Side-chain replacements in a nanobody directed against UspA

The target is UspA from Desulfovibrionaceae, a member of the universal stress protein family. The site considered here combines an exposed strand with neighbouring helical and loop surfaces, and presents both nonpolar and charged side chains. The binder is a nanobody of 114 residues, numbered sequentially along its chain rather than by an antibody scheme. All structures and binding outcomes here are computed predictions, not measurements.

Target sequence: MEITKILLPVDGSEYSLNAAAEALDLAKKFDAKIIVLYCSETFQNLKQFKDFSVESLEYANHVLTPVRELLEKHQAKFTEHVVDSSPSIEIPRMAEKENVDMIIMAPRGTNPLASILLGSVTTRVLKQAPCNVLVVHKKH

Starting nanobody: QVQLVETGGGLVQPGGSLRLSCTASGFTFSNYVMTWYRQAPGKQRELVAVIDSTYGSTNYTDSVRGRFTISRDNTKNMVYLQMNSLKPEDTAVYYCNVLGYSSWGQGTQVTVSS

Folding the sequences together gives this model.
Amino acid sequence: MEITKILLPVDGSEYSLNAAAEALDLAKKFDAKIIVLYCSETFQNLKQFKDFSVESLEYANHVLTPVRELLEKHQAKFTEHVVDSSPSIEIPRMAEKENVDMIIMAPRGTNPLASILLGSVTTRVLKQAPCNVLVVHKKH
Amino acid sequence: QVQLVETGGGLVQPGGSLRLSCTASGFTFSNYVMTWYRQAPGKQRELVAVIDSTYGSTNYTDSVRGRFTISRDNTKNMVYLQMNSLKPEDTAVYYCNVLGYSSWGQGTQVTVSS
């Protein structure tokens, strides 16, 4: 299996940083590039904002900063992306457009009412992804 | 070590155009989301435009949408702001920055006066 591009969606949950660490480990082993994606619609839905805003960008920065620091510390190859779209739509779309070899993502997002094993975004990505998806479970 | 140098400001009449440039150094420019902000006299710095690292995805504050265009050239480490149909309320010092970076350049003055 050749892995040259990894898509890493992030959303500010504790699970996103776990997924970032796994993406880093794999990227180092394969000398792969990590595409870090934050979908601003996630913040808007969480906070019930309807429009792109300074608060949306500040929250995007809050989400991106710990991932950015981890990747920079280990000299990983990466790019950062903020897209004003639904993660359920954008993650499969970007994976196809960029010819991504693997999506590495969390099992759940930031939804405090998520009582299910997999979040709705993760479930939809698993159904629509054009490539392998690694769902990163928290180690026990 | 991050350095951001804004140029291209000036004095223009209402309805005029200017193109701002931002030269970036000290970091891997193509990795990051870039922004333009502006600060008018007596006001807080406000977001103007944002551009994605590699896809060219852009967004704008409502007051400039349709009049301003952000673009970037990752081979030259440059961000641009094309400002058309300028209005007196666009008068401000304009700053570029990496999304979330807290240090600012000197900016470039844009003055729109009748």

In the starting model, CDR1 and CDR2 of the binder meet the target strand from Phe78 to Val82, while the binder's Leu47, Val50 and Leu99 rest against target Leu57. Each trial is compared with the working design, the best obtained up to that point, which is initially the starting sequence.

The first trial makes the binder replacements Tyr32Arg + Asn59Glu. In CDR1, Tyr32 lies against target Arg68 and Phe78 and hydrogen-bonds to Glu72; in CDR2, Asn59 touches target Phe52. Computed binding is essentially unchanged, and the pair is not kept. Arg32 forms salt bridges with target Glu72 and Glu80, but leaves Phe78 and brings its positive charge close to Arg68, while Glu59 still touches Phe52. Gains and losses may roughly cancel.

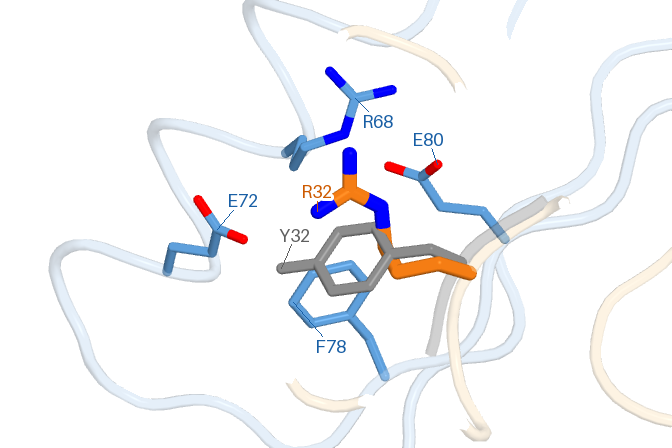
Tyr32Arg beside target Arg68, Glu72, Phe78 and Glu80, with the old side chain in gray, the new one in orange and target residues in blue. Dashes in these pictures mark polar contacts in a single prediction; a bond that most other predictions lack is treated as absent in the text.

The second trial, Ser53Gly, removes a CDR2 hydroxyl from a residue that hydrogen-bonds to target His81 and the backbone of Glu80. Computed binding goes down. The variant cannot be placed reliably on the target, but lost hydrogen bonding and a more flexible loop are plausible causes.

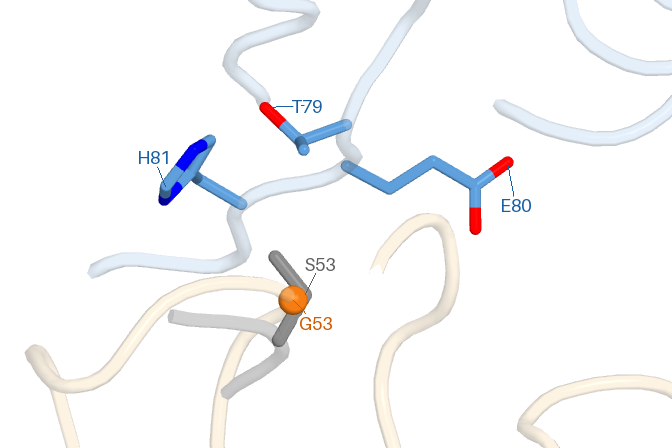
Ser53Gly with target Thr79, Glu80 and His81.

In the third trial, Tyr32Ala strips away the ring that contacts target Arg68 and Phe78, along with the hydroxyl that reaches Glu72. The variant is predicted to bind much worse. No dependable complex emerges; presumably a methyl group is too short to supply any of these interactions.

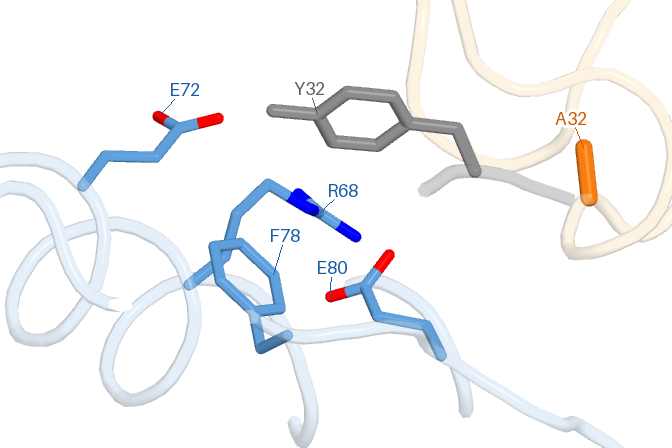
Tyr32Ala with target Arg68, Glu72, Phe78 and Glu80.

The fourth trial turns to CDR3 with Leu99Gly. Leu99 rests on target Leu57, and its backbone hydrogen-bonds to Arg68. The replacement is computed to be unfavorable. Its binding geometry is uncertain, though the result suggests that this nonpolar part of the target needs a side chain to cover it.

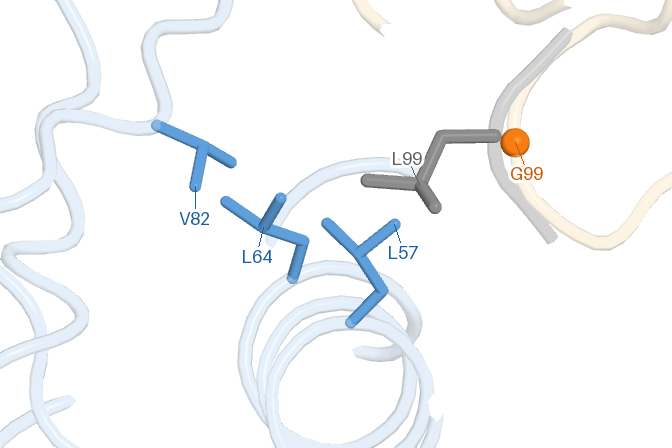
Leu99Gly, laid onto the earlier design's pose, with target Leu57, Leu64 and Val82.

The fifth trial, Ser53His, puts an imidazole in place of the serine bonded to target Glu80 and His81. This is predicted to impair binding, and leaves the pose unresolved. Histidine can form hydrogen bonds, but its ring probably cannot make them from as close to the strand as serine does.

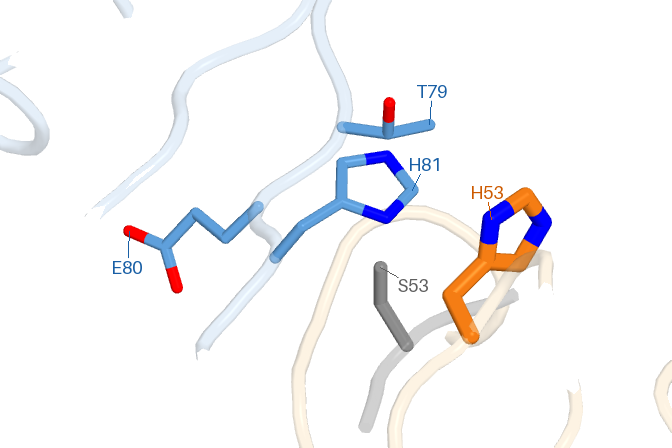
Ser53His with target Thr79, Glu80 and His81.

The sixth trial combines Asp52Tyr + Tyr55Arg in CDR2. Asp52 lies against target His81 and hydrogen-bonds to both it and the Val82 backbone, whereas Tyr55 only grazes Glu98. Computed binding falls sharply, with no trustworthy pose. Losing the compact aspartate seems the likelier cause, although the two effects cannot be separated.

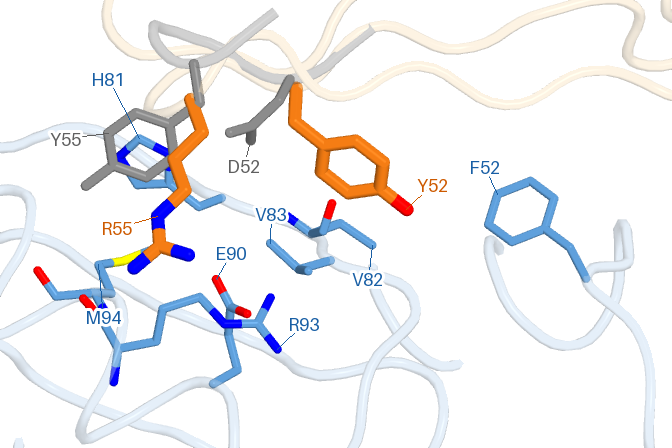
Asp52Tyr + Tyr55Arg, laid onto the earlier design's pose, with target residues including His81, Val82, Arg93 and Met94.

The seventh trial, Tyr32Arg + Ser53Tyr, alters both the tyrosine at target Arg68, Glu72 and Phe78 and the serine at Glu80 and His81. The pair is predicted to bind worse, and its placement is uncertain. Since Arg32 was tolerated in the first trial, crowding by Tyr53 is a reasonable suspect, but Arg32 had a different partner there.

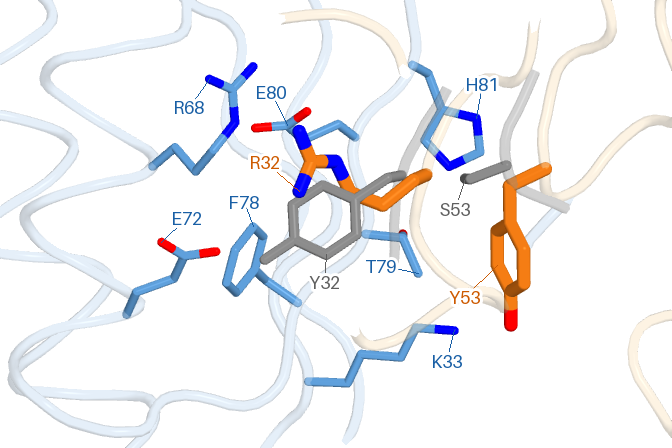
Tyr32Arg + Ser53Tyr with target residues including Arg68, Glu72, Phe78, Glu80 and His81.

The eighth trial, Tyr32Leu + Tyr55Asn, replaces one tyrosine engaged with target Arg68, Glu72 and Phe78 and another that brushes Glu98. Computed binding goes down, without a convincing model of the complex. Leucine offers neither a flat ring nor a hydroxyl for Glu72, which may matter, though Asn55 could also contribute.

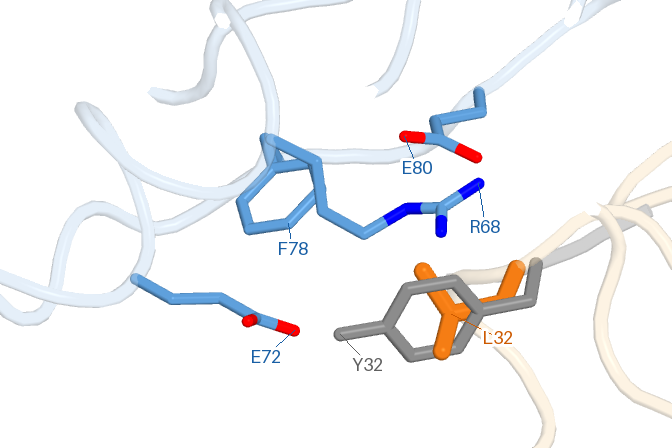
Tyr32Leu with target Arg68, Glu72, Phe78 and Glu80.

The ninth trial makes Tyr101Arg, at a CDR3 position with no consistent target contact. The replacement is predicted to improve binding, and enters the working design. Arg101 forms a salt bridge with target Glu72, so this acid now has a charged partner while Tyr32 stays in place. The new pairing apparently outweighs two lost hydrogen bonds, from binder Asn31 to the Phe78 backbone and from the binder's Leu99 backbone to Arg68.

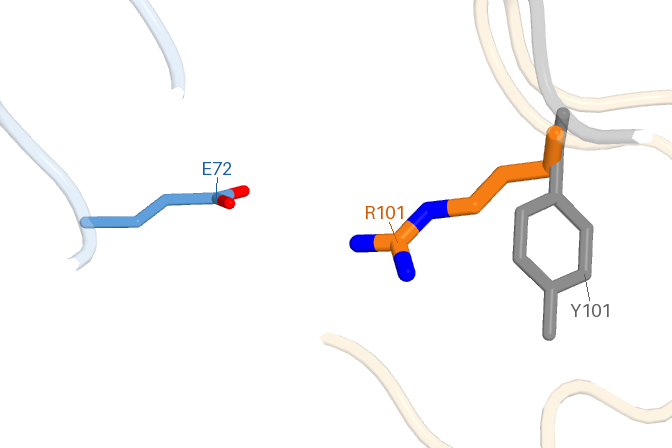
Tyr101Arg with target Glu72.

The tenth trial repeats Ser53Gly with Arg101 present, where the serine hydrogen-bonds to the backbone of target Glu80. Computed binding drops steeply and no reliable pose is found. The added salt bridge evidently does not make this serine dispensable.

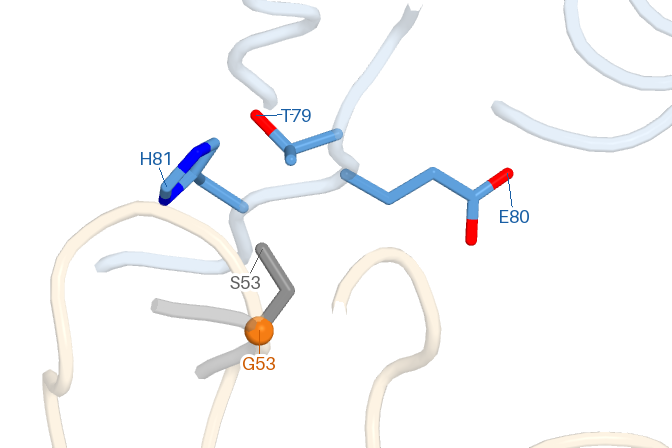
Ser53Gly, laid onto the earlier design's pose, with target Thr79, Glu80 and His81.

The eleventh trial is Ser53Glu + Tyr55His. Ser53 bonds to the target's Glu80 backbone, and Tyr55 now lies against His81 and Glu98. The combination is computed to be strongly unfavorable, and its geometry remains undetermined. Glutamate would bring extra length and a negative charge near Glu80, and histidine would offer a smaller ring; either could be responsible.

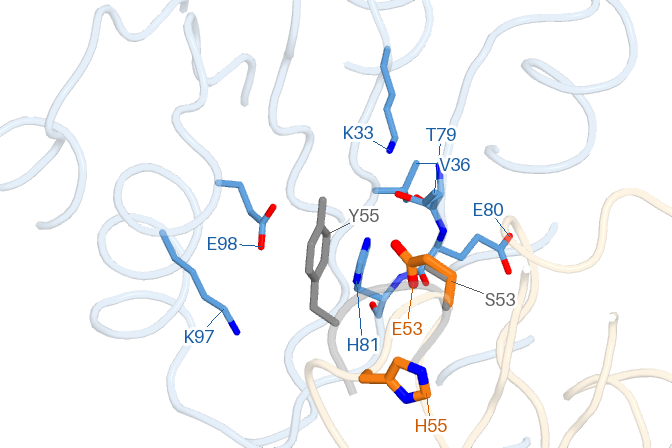
Ser53Glu + Tyr55His, laid onto the earlier design's pose, with target residues including Glu80, His81, Lys97 and Glu98.

The twelfth trial pairs Tyr32His + Ser57Leu. Tyr32 here contacts target Arg68, Phe78 and Glu80 and hydrogen-bonds to Glu72, while Ser57 in CDR2 scarcely meets Val82 and Val83. The variant is predicted to bind far worse and has no well-defined pose. Histidine may be too short to span the tyrosine's partners, but the effect of Leu57 in the binder is not isolated.

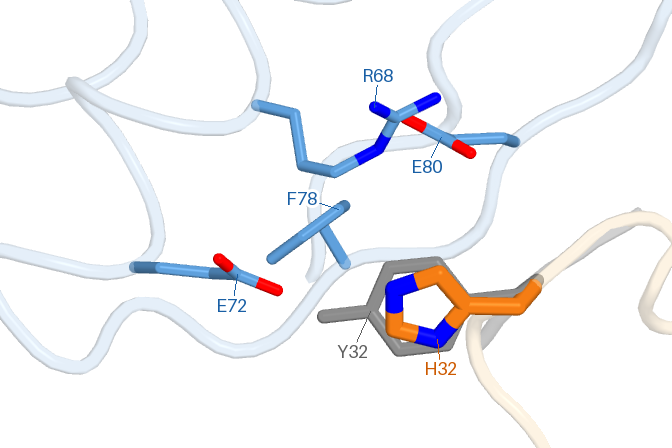
Tyr32His with target Arg68, Glu72, Phe78 and Glu80.

The thirteenth trial, Asn31Asp, changes a CDR1 residue whose backbone hydrogen-bonds to that of target Glu80. Computed binding goes down substantially, and the complex is not modelled with confidence. The backbone bond alone does not explain this, since aspartate could make it too. A negative charge may be unwelcome near target Glu72 and Glu80.

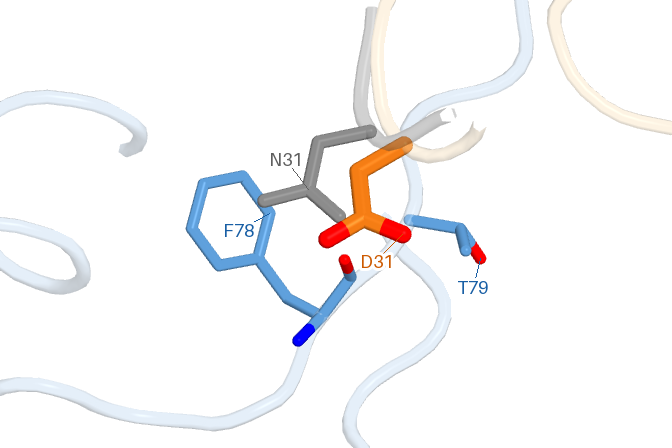
Asn31Asp with target Phe78 and Thr79.

In the fourteenth trial, Asp52Leu alone replaces the aspartate that touches and hydrogen-bonds to target His81. It is predicted to impair binding severely, again without a dependable pose. Leucine branches like aspartate but has no side-chain acceptor. Together with the tyrosine variant, this points to a need for a short polar group facing His81.

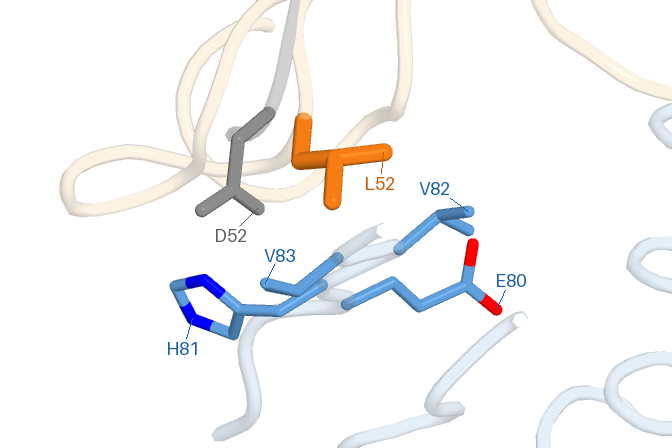
Asp52Leu, laid onto the earlier design's pose, with target Glu80, His81, Val82 and Val83.

The fifteenth trial, Ser53Ile, puts a branched hydrocarbon where serine bonds to the target's Glu80 backbone. Computed binding is much lower, and the placement is unclear. Smaller, larger, charged and nonpolar residues have all fared worse here, some with a second replacement, suggesting that both the size and the hydroxyl of serine matter.

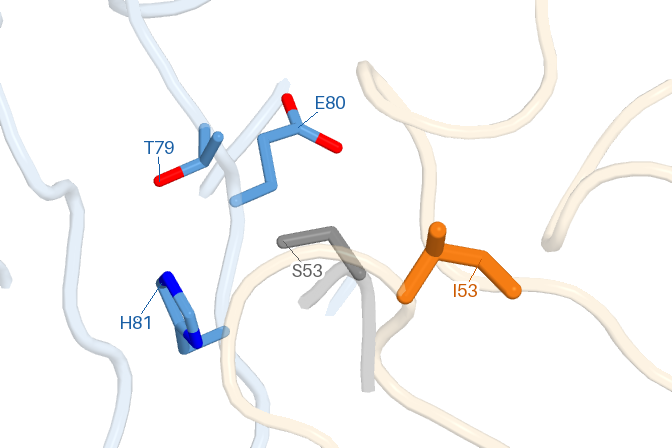
Ser53Ile with target Thr79, Glu80 and His81.

The sixteenth trial, Asn59Ile, replaces an asparagine that now touches target Phe52 and hydrogen-bonds to Asp84. Computed binding goes up markedly, and Ile59 joins Arg101 in the working design. The isoleucine gives up the hydrogen bond but nestles against target Phe52, Val82, Val83 and Asp84. Covering this mostly nonpolar patch probably explains the gain, which Glu59 did not show in the first trial. It comes despite a few losses elsewhere, including binder Val50's contact with Phe52 and binder Gly100's backbone bond to Asn61.

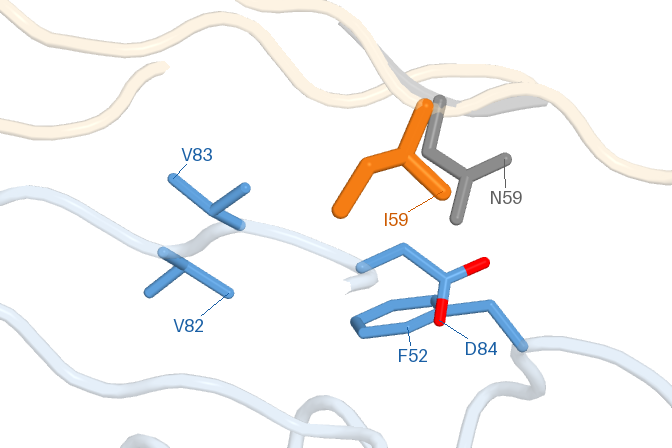
Asn59Ile with target Phe52, Val82, Val83 and Asp84.

The seventeenth trial tests Tyr32Arg alone, with the tyrosine still lying against target Arg68 and Phe78 and bonded to Glu72. The variant is predicted to bind worse. Arg32 forms a salt bridge with target Glu80, but loses Phe78 and Glu72 and again sits near the like charge of Arg68. In the first trial, where there was no net change, it also paired with Glu72. Without that bridge, the compensation seems insufficient.

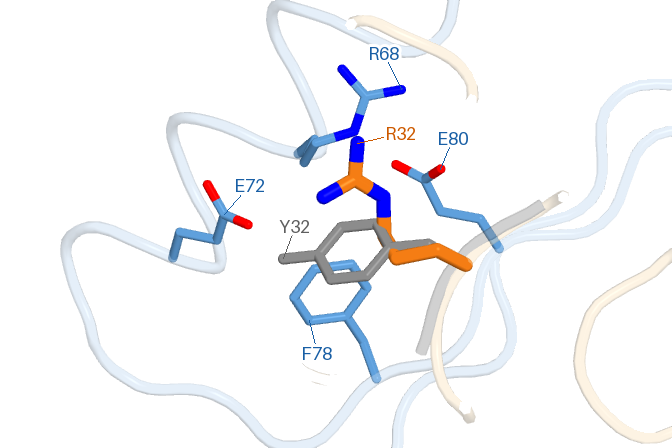
Tyr32Arg with target Arg68, Glu72, Phe78 and Glu80.

The eighteenth trial makes Leu99Tyr + Ser102Val in CDR3. Leu99 now touches target Leu57 and Asn61, and Ser102 has no persistent contact. The pair is computed to be favorable and is kept. The pose shifts: Tyr99 reaches target Tyr38, Phe43, Ala60, Leu64 and Val82 and forms a backbone hydrogen bond to Arg68, while Val102 covers Leu57 and Asn61. The binder's framework residues Tyr37 and Trp104 also meet target Leu57, as its Leu47 and Val50 leave it. Fuller nonpolar packing is the likely reason, consistent with the loss on Leu99Gly, but neither replacement can be credited alone.

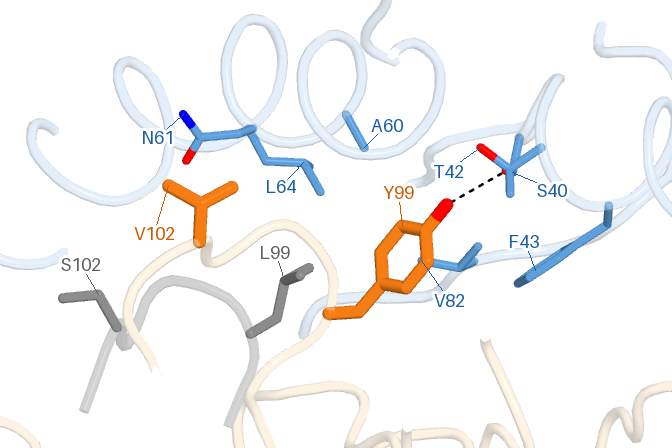
Leu99Tyr + Ser102Val with target residues including Phe43, Ala60, Asn61, Leu64 and Val82.

The best design overall carries Asn59Ile + Leu99Tyr + Tyr101Arg + Ser102Val. It is predicted to bind far better than the start, with a confidently modelled interface.

Final nanobody: QVQLVETGGGLVQPGGSLRLSCTASGFTFSNYVMTWYRQAPGKQRELVAVIDSTYGSTIYTDSVRGRFTISRDNTKNMVYLQMNSLKPEDTAVYYCNVYGRVSWGQGTQVTVSS

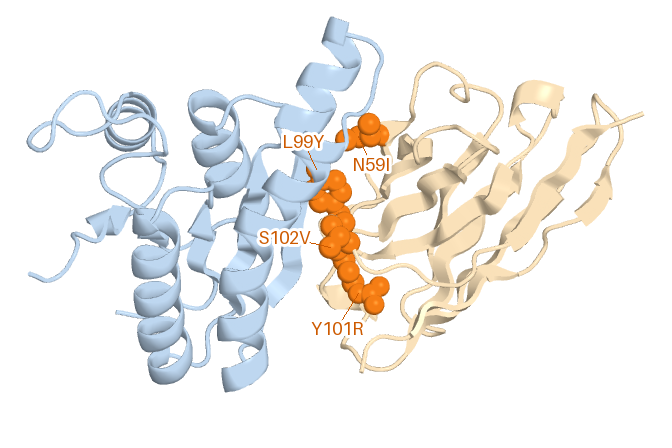
The final complex, with the target in pale blue, the binder in pale orange and side chains that differ from the start as orange spheres.

The predictions favor a binder that preserves a close polar fit along the target strand. This means neutral Asn31 beside target Phe78 and Glu80, short polar Asp52 facing His81, and small, hydroxyl-bearing Ser53 at the Glu80 backbone. Binder Tyr32 supplies a ring for Arg68 and Phe78 and a hydroxyl for Glu72. Binder Tyr55 contacts His81, Met94 and Glu98 in the final model, though it was never replaced alone.

Around this core, the predictions favor a branched nonpolar residue at binder position 59, near target Phe52 and Val82, and arginine at 101, near Glu72, although neither is among the main contacts once the pose has shifted. They also favor an aromatic residue at 99 together with a small nonpolar one at 102, covering the target surface around Phe43, Leu57 and Leu64. They argue against a negative charge at binder position 31, a shorter residue or a positive charge at 32, leucine or added bulk at 52, any of the tested departures from serine at 53, and removal of the side chain at 99.